The binder covers a patch of D-ribose pyranase from Eubacteriales where the ends of two helices meet neighboring loops, a strand and the tail of the chain. This surface mixes charged side chains, hydrophobic ones and exposed backbone. The binder is a helical miniprotein of 73 residues. All structures and outcomes here are computed, and none has been confirmed by experiment.

Target sequence: MYNDAVLNGDLNRVLGNMRHTDRLCIADCGLPIPDGVEVIDLSLKMGEPSFLAVLDVVLEHFGVEKIFLASETENMNGALYEQLQKRFSATPCETMPHEDFKKLSATCRAIVRTGENTAYANLILQSSCIF

Starting binder: GPTVDERLAELMRDPVHRNAAIMMRGYLKRFRALRREGRLAEAREALRRAKAIAEKVPEIRDEMLRFFDAEAQ

Computed backbone of the complex, before any changes:
């Protein structure tokens, strides 16, 4: 297998330029994109790539000290919420209403749009630097 | 059995444990560097932070705490 490097040039560039406390949003196919934020649109068709497929690639190369999640995700997308809880059991999580989540996404270095078509499948990752 | 470094590398290949393993590895590296510099109070704090992550992940907690206790020797 080719090594685990990210092949998408825009995503690779953004990940390589992340600094401590910089934020990256991974979004479903429906999240409104704020003006002025770089979009890395990976969506191919409905459902592809999935949110988790993209998240797991990002996490191979990106340490996360904090996550932000819409409070609606737990009740409206419990299956995804459970998978996020597994991956981030040791990571502080701040929840907020989806409307506030959308405002926070404007502070991200980039928004990675996936093909995920399930409800409220959006996550903001805050970069870690442990040096 | 594996070294702590080998075990952390294994955990980084598992999506469920990947982020915790990356963070624990970072604190372990910091511990080792501070210990080499003789900054022992700071080294203990770095290792405490690695242990705090392990405490939050029951599936690997006892194993990782044993590795970190051995590292402190």
């Amino acid at each position: 297998m080719y090594n685990d490097a990210v092949l998408n040039g825009d995503l690779n560039r953004v990940l390589g330029n992340m600094r401590h406390t910089d934020r990256l949003c991974i979004a479903d196919c429906g999240l409104p994109i704020p003006d002025g934020v770089e979009v890395i649109d990976l969506s191919l068709k409905m459902g592809e790539p999935s949110f988790l497929a993209v998240l797991d690639v990002v996490l191979e190369h990106f340490g996360v000290e904090k996550i932000f999640l819409a409070s609606e995700t737990e009740n409206m997308n419990g299956a995804l919420y459970e998978q996020l809880q597994k991956r981030f059991s040791a990571t502080p999580c701040e929840t907020m209403p989806h409307e506030d989540f959308k405002k926070l996404s404007a502070t991200c270095r980039a928004i990675v749009r996936t093909g995920e078509n399930t409800a409220y499948a959006n996550l903001i990752l805050q970069s870690s630097c442990i040096f | 059995g594996p070294t702590v470094d080998e075990r952390l590398a294994e955990l980084m290949r598992d999506p469920v444990h990947r982020n915790a393993a990356i963070m624990m590895r970072g604190y372990l590296k910091r511990f080792r560097a501070l210990r080499r510099e003789g900054r022992l109070a700071e080294a203990r704090e770095a290792l405490r932070r690695a242990k705090a992550i392990a405490e939050k992940v029951p599936e690997i907690r006892d194993e990782m705490l044993r590795f970190f206790d051995a590292e402190a020797q």

At the outset, most contacts come from the binder's second helix. Its Val16 rests against target Lys86, Arg18 meets target Asp56, Leu59 and Glu60, and Asn19 meets target Val64 and Thr91. Farther along, binder Met23, Tyr27 and Arg30 gather around target Ile130. Each mutant is built on the best design so far and compared with it.

Q: Would Arg18Tyr, in the binder's second helix, strengthen its grip on the target?

A: No, the predicted grip is far weaker. Arginine hydrogen-bonds to the backbone of target Asp56 and lies along Leu59 and Glu60, whereas the tyrosine mutant cannot be placed reliably. A rigid, neutral ring is probably a poor substitute for a long, positive side chain in this acidic spot.

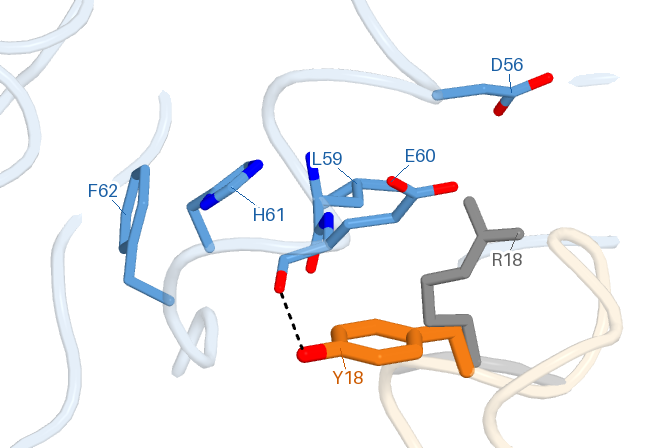
Arg18Tyr beside target Asp56, Leu59 and Glu60, with the old side chain gray, the new one orange and the target's residues blue. In every panel, a dashed line is a polar contact in that particular model; a bond that most other predictions lack is treated as absent in the text.

Q: Does Ile53Ala, in the third helix, give the binder better affinity?

A: No, predicted affinity is much poorer. Isoleucine only grazes target Ala90, yet the mutant has no dependable docking position. So faint a contact hardly explains the loss; the larger side chain may help hold the binder's helices together.

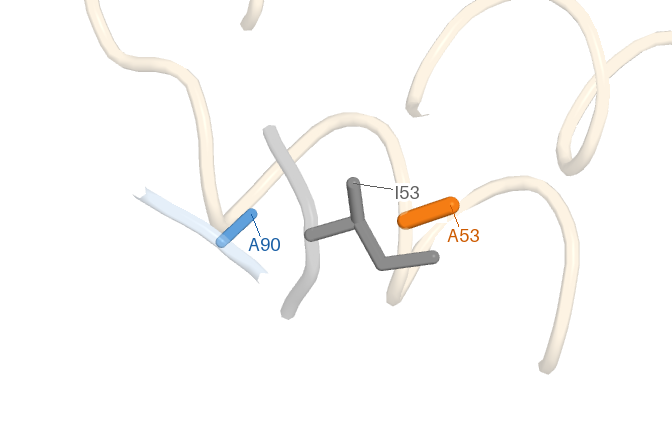
Ile53Ala near target Ala90.

Q: How does Asn19Lys, in the second helix, stack up against the best design so far?

A: Far behind on predicted binding. Asparagine nestles against target Val64 and hydrogen-bonds to its backbone and to Thr91. With lysine, the docking becomes uncertain. A short amide can both donate and accept hydrogen bonds, which the longer, charged lysine presumably cannot reproduce here.

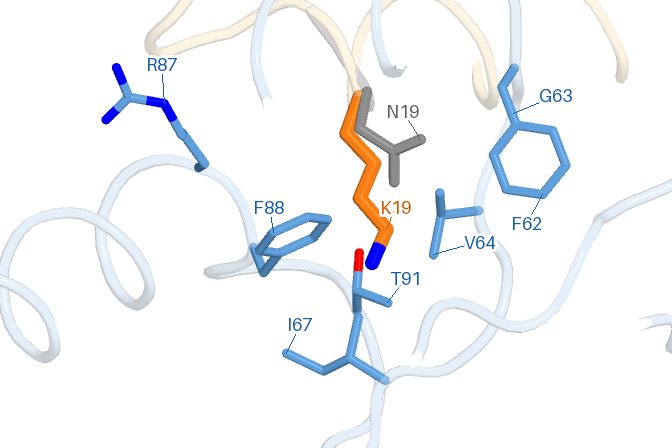
Asn19Lys, laid onto the earlier design's pose, near target Val64, Phe88 and Thr91.

Q: Would Leu47Tyr, in the third helix, tighten the binder's hold?

A: No, modelled binding stays roughly where it was. Neither side chain makes lasting contact with the target, so the added ring apparently has nothing to offer the interface. The starting design stays.

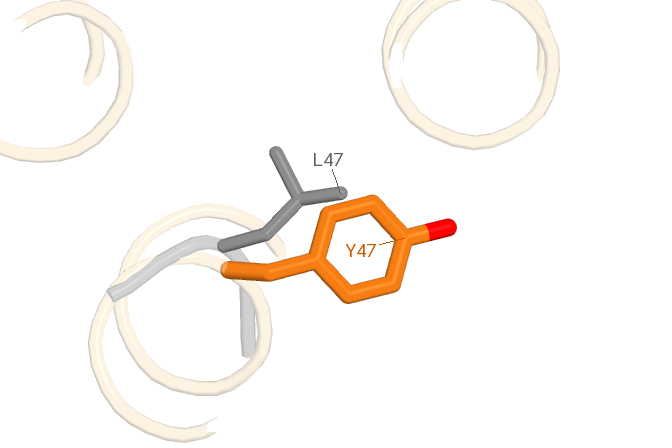
Leu47Tyr, with no target residue close enough to be drawn.

Q: Does Met12Arg, in the first helix, improve affinity?

A: Yes, predicted affinity is far better. Methionine has no consistent partner, but arginine hydrogen-bonds to the backbone of target Glu60. Binder Arg18 also gains a salt bridge to Glu60, and binder Ile22 settles against target Phe131. The new bond plausibly anchors the first helix and seats the second better. Arg12 is carried forward.

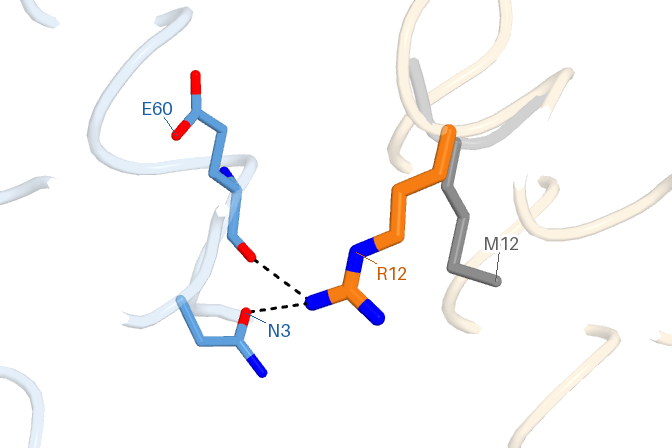
Met12Arg beside target Asn3 and Glu60.

Q: How does Arg12Tyr/Lys29Arg, spanning the first two helices, compare with the best design so far?

A: It comes out ahead on computed binding. Tyr12 keeps the bond to the backbone of target Glu60, adds bonds to the backbone of Met1 and Asn3, and lies against Met1, Tyr2 and Glu60. Binder Arg29 brushes target Phe131, which lysine did not engage. Binder Ile22 now meets target Phe62, and binder Arg25 meets target Met1. Tyrosine's broad ring and hydroxyl look useful, though the credit cannot be divided. Both changes are kept.

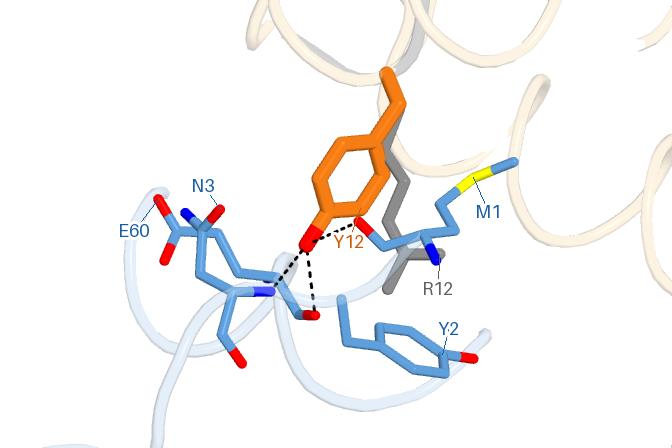
Arg12Tyr beside target Met1, Tyr2, Asn3 and Glu60.

Q: Would Asn19His/Val57Ala strengthen the grip?

A: No, it is predicted to weaken greatly, with no trustworthy placement on the target. The mutant gives up the asparagine that bonds to target Val64 and Thr91, and shortens a binder loop residue that skims target Ser89 and Ala90. The lysine result makes position 19 the likelier cause, but either change could contribute.

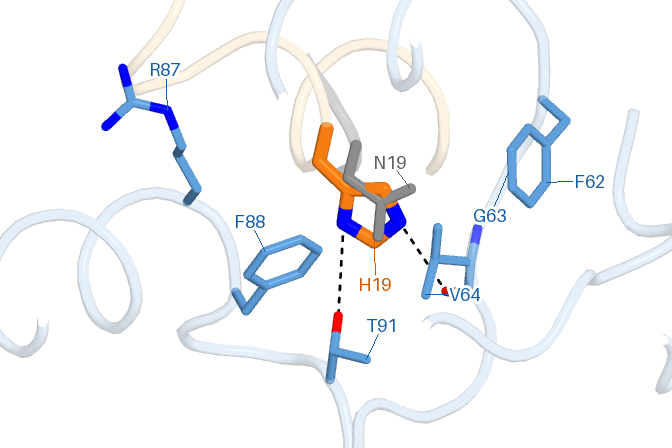
Asn19His near target Val64, Phe88 and Thr91.

Q: Does Tyr12Ala give better affinity than the best design so far?

A: No, expected affinity drops sharply. Alanine loses tyrosine's contacts with target Glu60 and the start of the target chain. Binder Ile22 also leaves target Phe62, and binder Arg25 leaves target Met1. This single change suggests that position 12 supports contacts beyond its own.

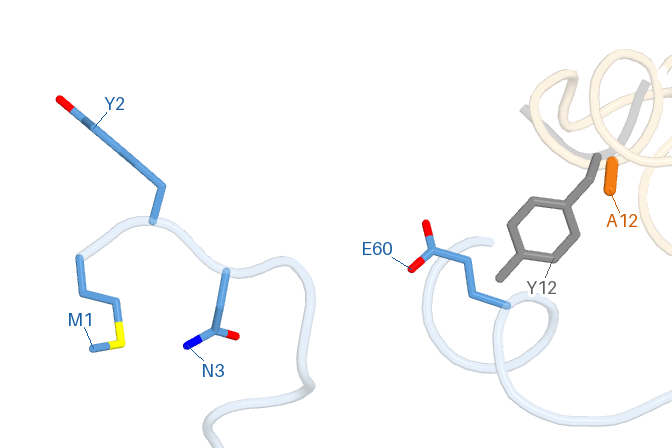
Tyr12Ala near target Met1, Tyr2, Asn3 and Glu60.

Q: Where does Val16Asp/Arg29Tyr, both in the second helix, stand on binding?

A: Far behind, by prediction. Binder Val16 had rested on target Lys86 and binder Arg29 had brushed target Phe131; the mutant finds no convincing position. Aspartate might seem a natural partner for lysine, but partly burying its charge could be costly. The effect of Tyr29 cannot be separated from that.

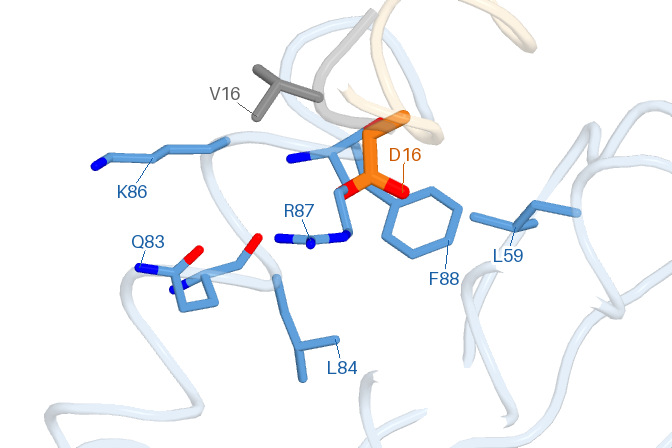
Val16Asp, laid onto the earlier design's pose, near target Lys86, Arg87 and Phe88.

Q: Would Tyr12Leu make the binder hold on more firmly?

A: No, the modelled hold is much weaker. Leucine keeps none of tyrosine's contacts, while binder Ile22 loses target Phe62 and binder Arg30 loses target Ile130. Hydrophobic character alone seems insufficient at position 12, where the side chains that reach target Glu60, arginine and tyrosine, both end in a flat group.

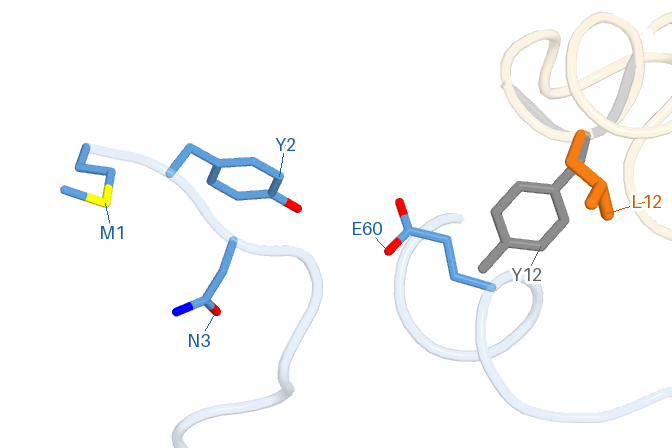
Tyr12Leu near target Met1, Tyr2, Asn3 and Glu60.

Q: Does Tyr12Asp/Ile22Leu raise affinity?

A: No, predicted affinity is far poorer, and the docking is unresolved. Aspartate replaces the ring with a short, negative group that target Glu60 may repel. Leucine reshapes the side chain lying against target Phe62, but since losing the ring is already so costly, little can be concluded about it.

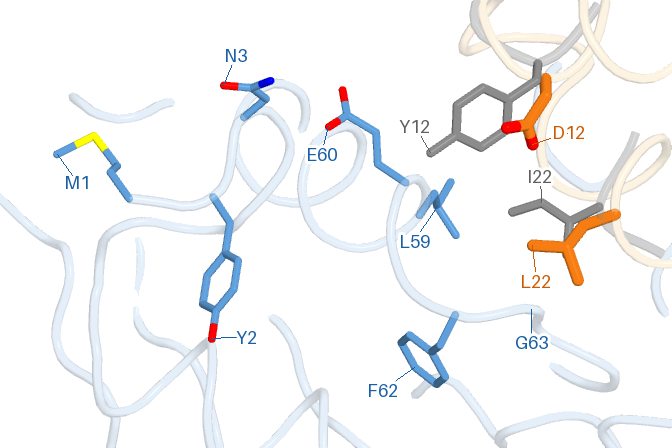
Ile22Leu/Tyr12Asp near target Met1, Tyr2, Glu60 and Phe62.

Q: How does Arg18Lys measure up to the best design so far?

A: It trails badly in predicted binding. Arginine bonds to the backbone of target Asp56 while forming a salt bridge with Glu60; with lysine, no reliable complex emerges. The charge is unchanged, so arginine's reach and its broad, hydrogen-bonding tip probably matter too.

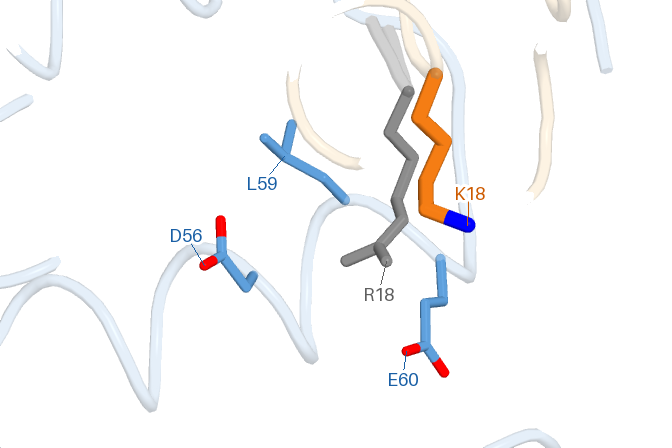
Arg18Lys beside target Asp56, Leu59 and Glu60.

Q: Would Ile22Phe, in the second helix, strengthen the grip?

A: Yes, the computed grip is stronger. Isoleucine lies against target Phe62, while phenylalanine spreads across Phe62, Gly63 and Phe131. Glycine's lack of a side chain likely leaves room for a flat ring to bridge the loop and the target's tail. Phe22 is carried forward.

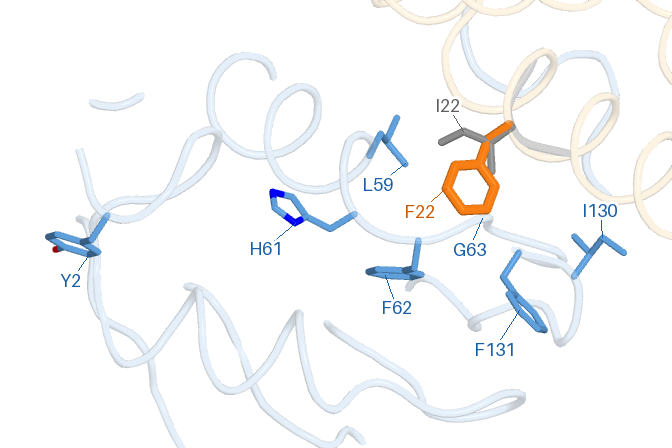
Ile22Phe among target Phe62, Gly63 and Phe131.

Q: Does Tyr12Phe/Phe68Leu give the binder better affinity?

A: Yes, predicted affinity improves. By now Tyr12 engages only target Glu60; phenylalanine gives up the backbone hydrogen bond but keeps the packing. Binder Phe22 also gains target His61. Position 68, in the fourth helix, stays clear of the target with either side chain. The hydroxyl appears dispensable here, although the contacts do not reveal which change brings the gain. Both are kept.

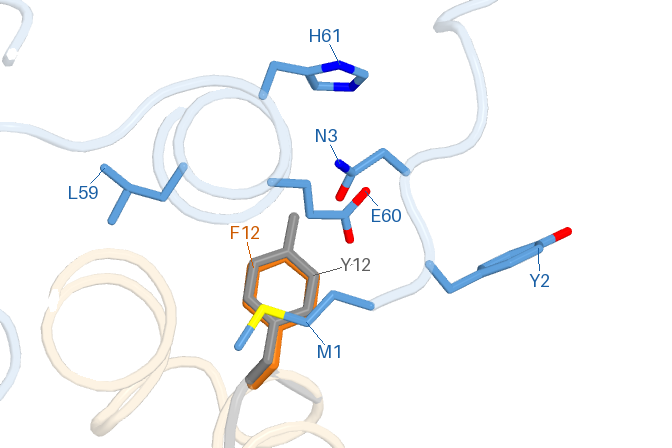
Tyr12Phe near target Met1, Tyr2, Asn3 and Glu60.

Q: How does Arg18His stack up on binding?

A: Far behind in the prediction. Histidine still lies against target Leu59 and Glu60, but bonds to the backbone of Leu59 instead of Asp56, and the salt bridge disappears. Binder Pro15 loses its contact with target Asp56 too. Shorter and mostly neutral, histidine seems able to occupy the site without doing arginine's work.

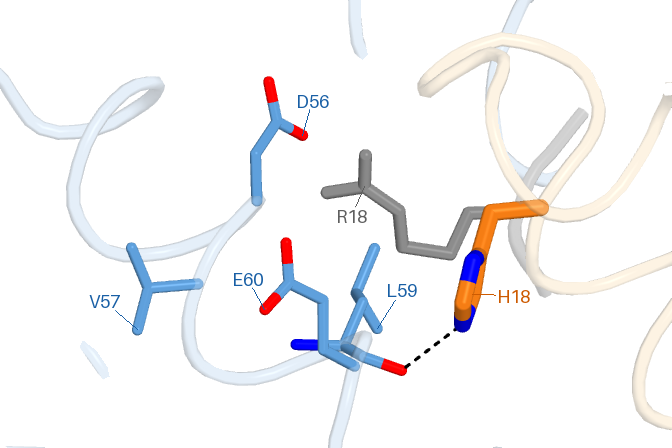
Arg18His beside target Asp56, Leu59 and Glu60.

Q: Would Val16Ala/Tyr27Leu, both in the second helix, tighten the hold?

A: No, the predicted hold is weaker. Alanine only skims target Lys86 and Arg87, where valine sat against Lys86, and leucine drops tyrosine's contact with target Ile130. Binder Arg25 picks up target Tyr2, but binder Phe22 loses target Phe131. Both smaller side chains give up packing, so either may be responsible.

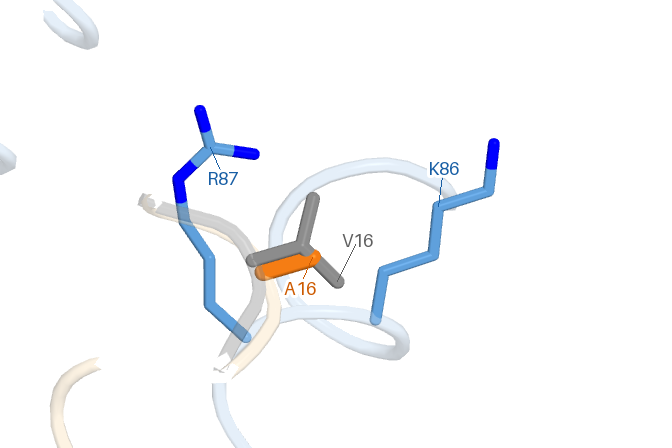
Val16Ala near target Lys86 and Arg87.

Q: Does Phe22Tyr improve on the affinity of the best design so far?

A: No, expected affinity is about equal. Tyrosine keeps target Phe62 and Gly63 but lets go of His61 and Phe131, while binder Arg30 regains target Ile130. The ring seems to be what counts, with the hydroxyl adding no net benefit. Phe22 stays.

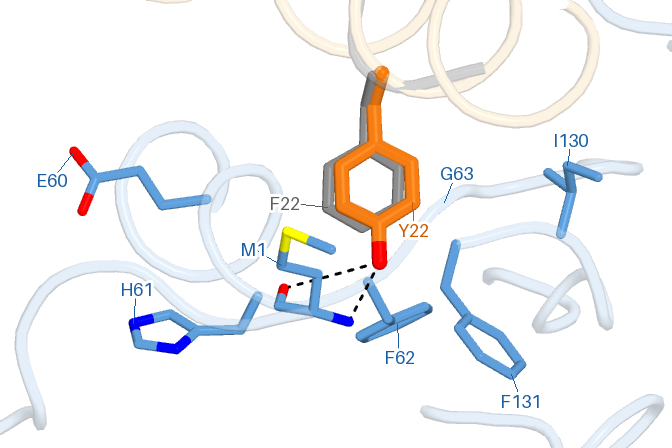
Phe22Tyr among target His61, Phe62, Gly63 and Phe131.

Q: How does Ala21Lys/Val57Ile, in the second helix and a loop, fare against the best design so far?

A: It falls far behind in modelled binding. Neither residue at binder position 21 engages the target, and binder Ile57 skims target Ser89 but no longer Ala90. Although binder Arg30 gains target Ile130, binder Phe12, Pro15 and Val16 lose target Glu60, Asp56 and Lys86, respectively. The added bulk may shift how the binder sits, but which change does so is unclear.

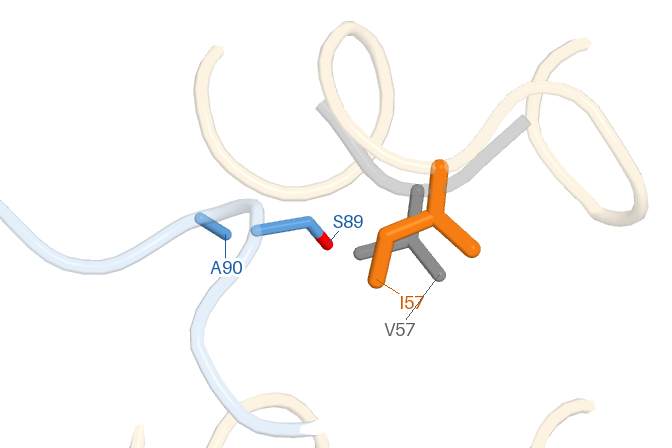
Val57Ile near target Ser89 and Ala90.

Q: Would Leu8Met, in the first helix, strengthen the grip?

A: No, predicted binding stays about the same. Methionine just reaches target Met1, which leucine does not, but such a glancing touch at the end of the target chain is apparently worth little. Leu8 stays.

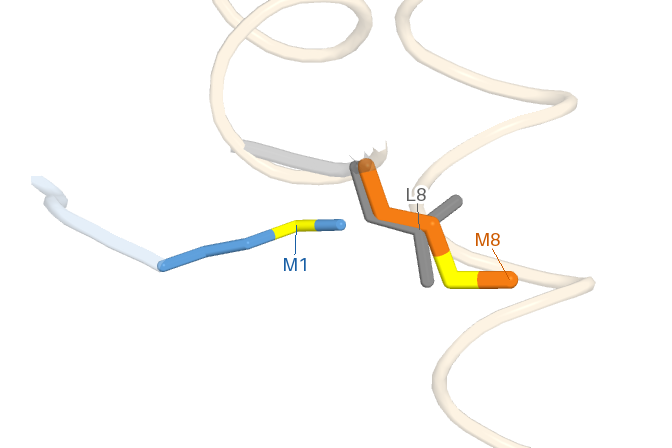
Leu8Met near target Met1.

The best design overall is the Tyr12Phe/Phe68Leu mutant, which differs from the start by Met12Phe/Ile22Phe/Lys29Arg/Phe68Leu. It is predicted to bind far better than the starting design, with a confidently modelled interface.

Final binder: GPTVDERLAELFRDPVHRNAAFMMRGYLRRFRALRREGRLAEAREALRRAKAIAEKVPEIRDEMLRFLDAEAQ

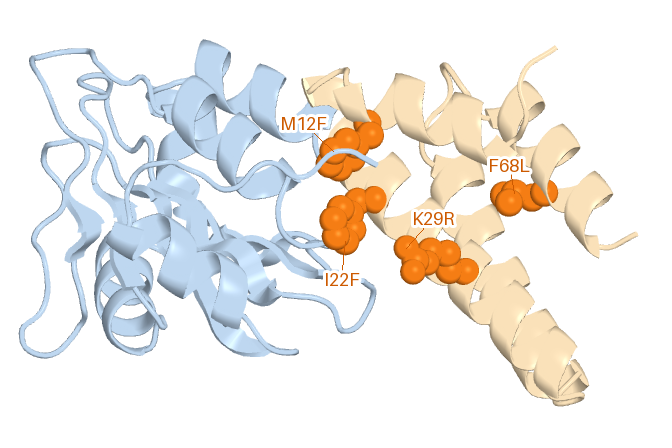
The final complex, with the target pale blue, the binder pale orange and the side chains that differ from the start as orange spheres.

For this target, the predictions favor precise polar anchors surrounded by broad packing. The anchors are binder Arg18, which engages target Asp56 and Glu60, and binder Asn19, whose small amide bonds to target Val64 and Thr91. Binder position 12 does best with an aromatic ring against target Glu60. Binder position 22 favors another, phenylalanine or tyrosine, over target Phe62 and Gly63.

Around these, the modelled interface rests on binder Pro15 at target Asp56, Val16 at target Lys86, Met23 and Tyr27 at target Ile130, and Lys56 at target Ser89 and Ala90, though none of these was changed alone. The predictions argue against replacing either anchor, even with a similar residue, against small or aliphatic side chains at binder position 12, and against trimming binder Ile53, however light its contact with the target looks.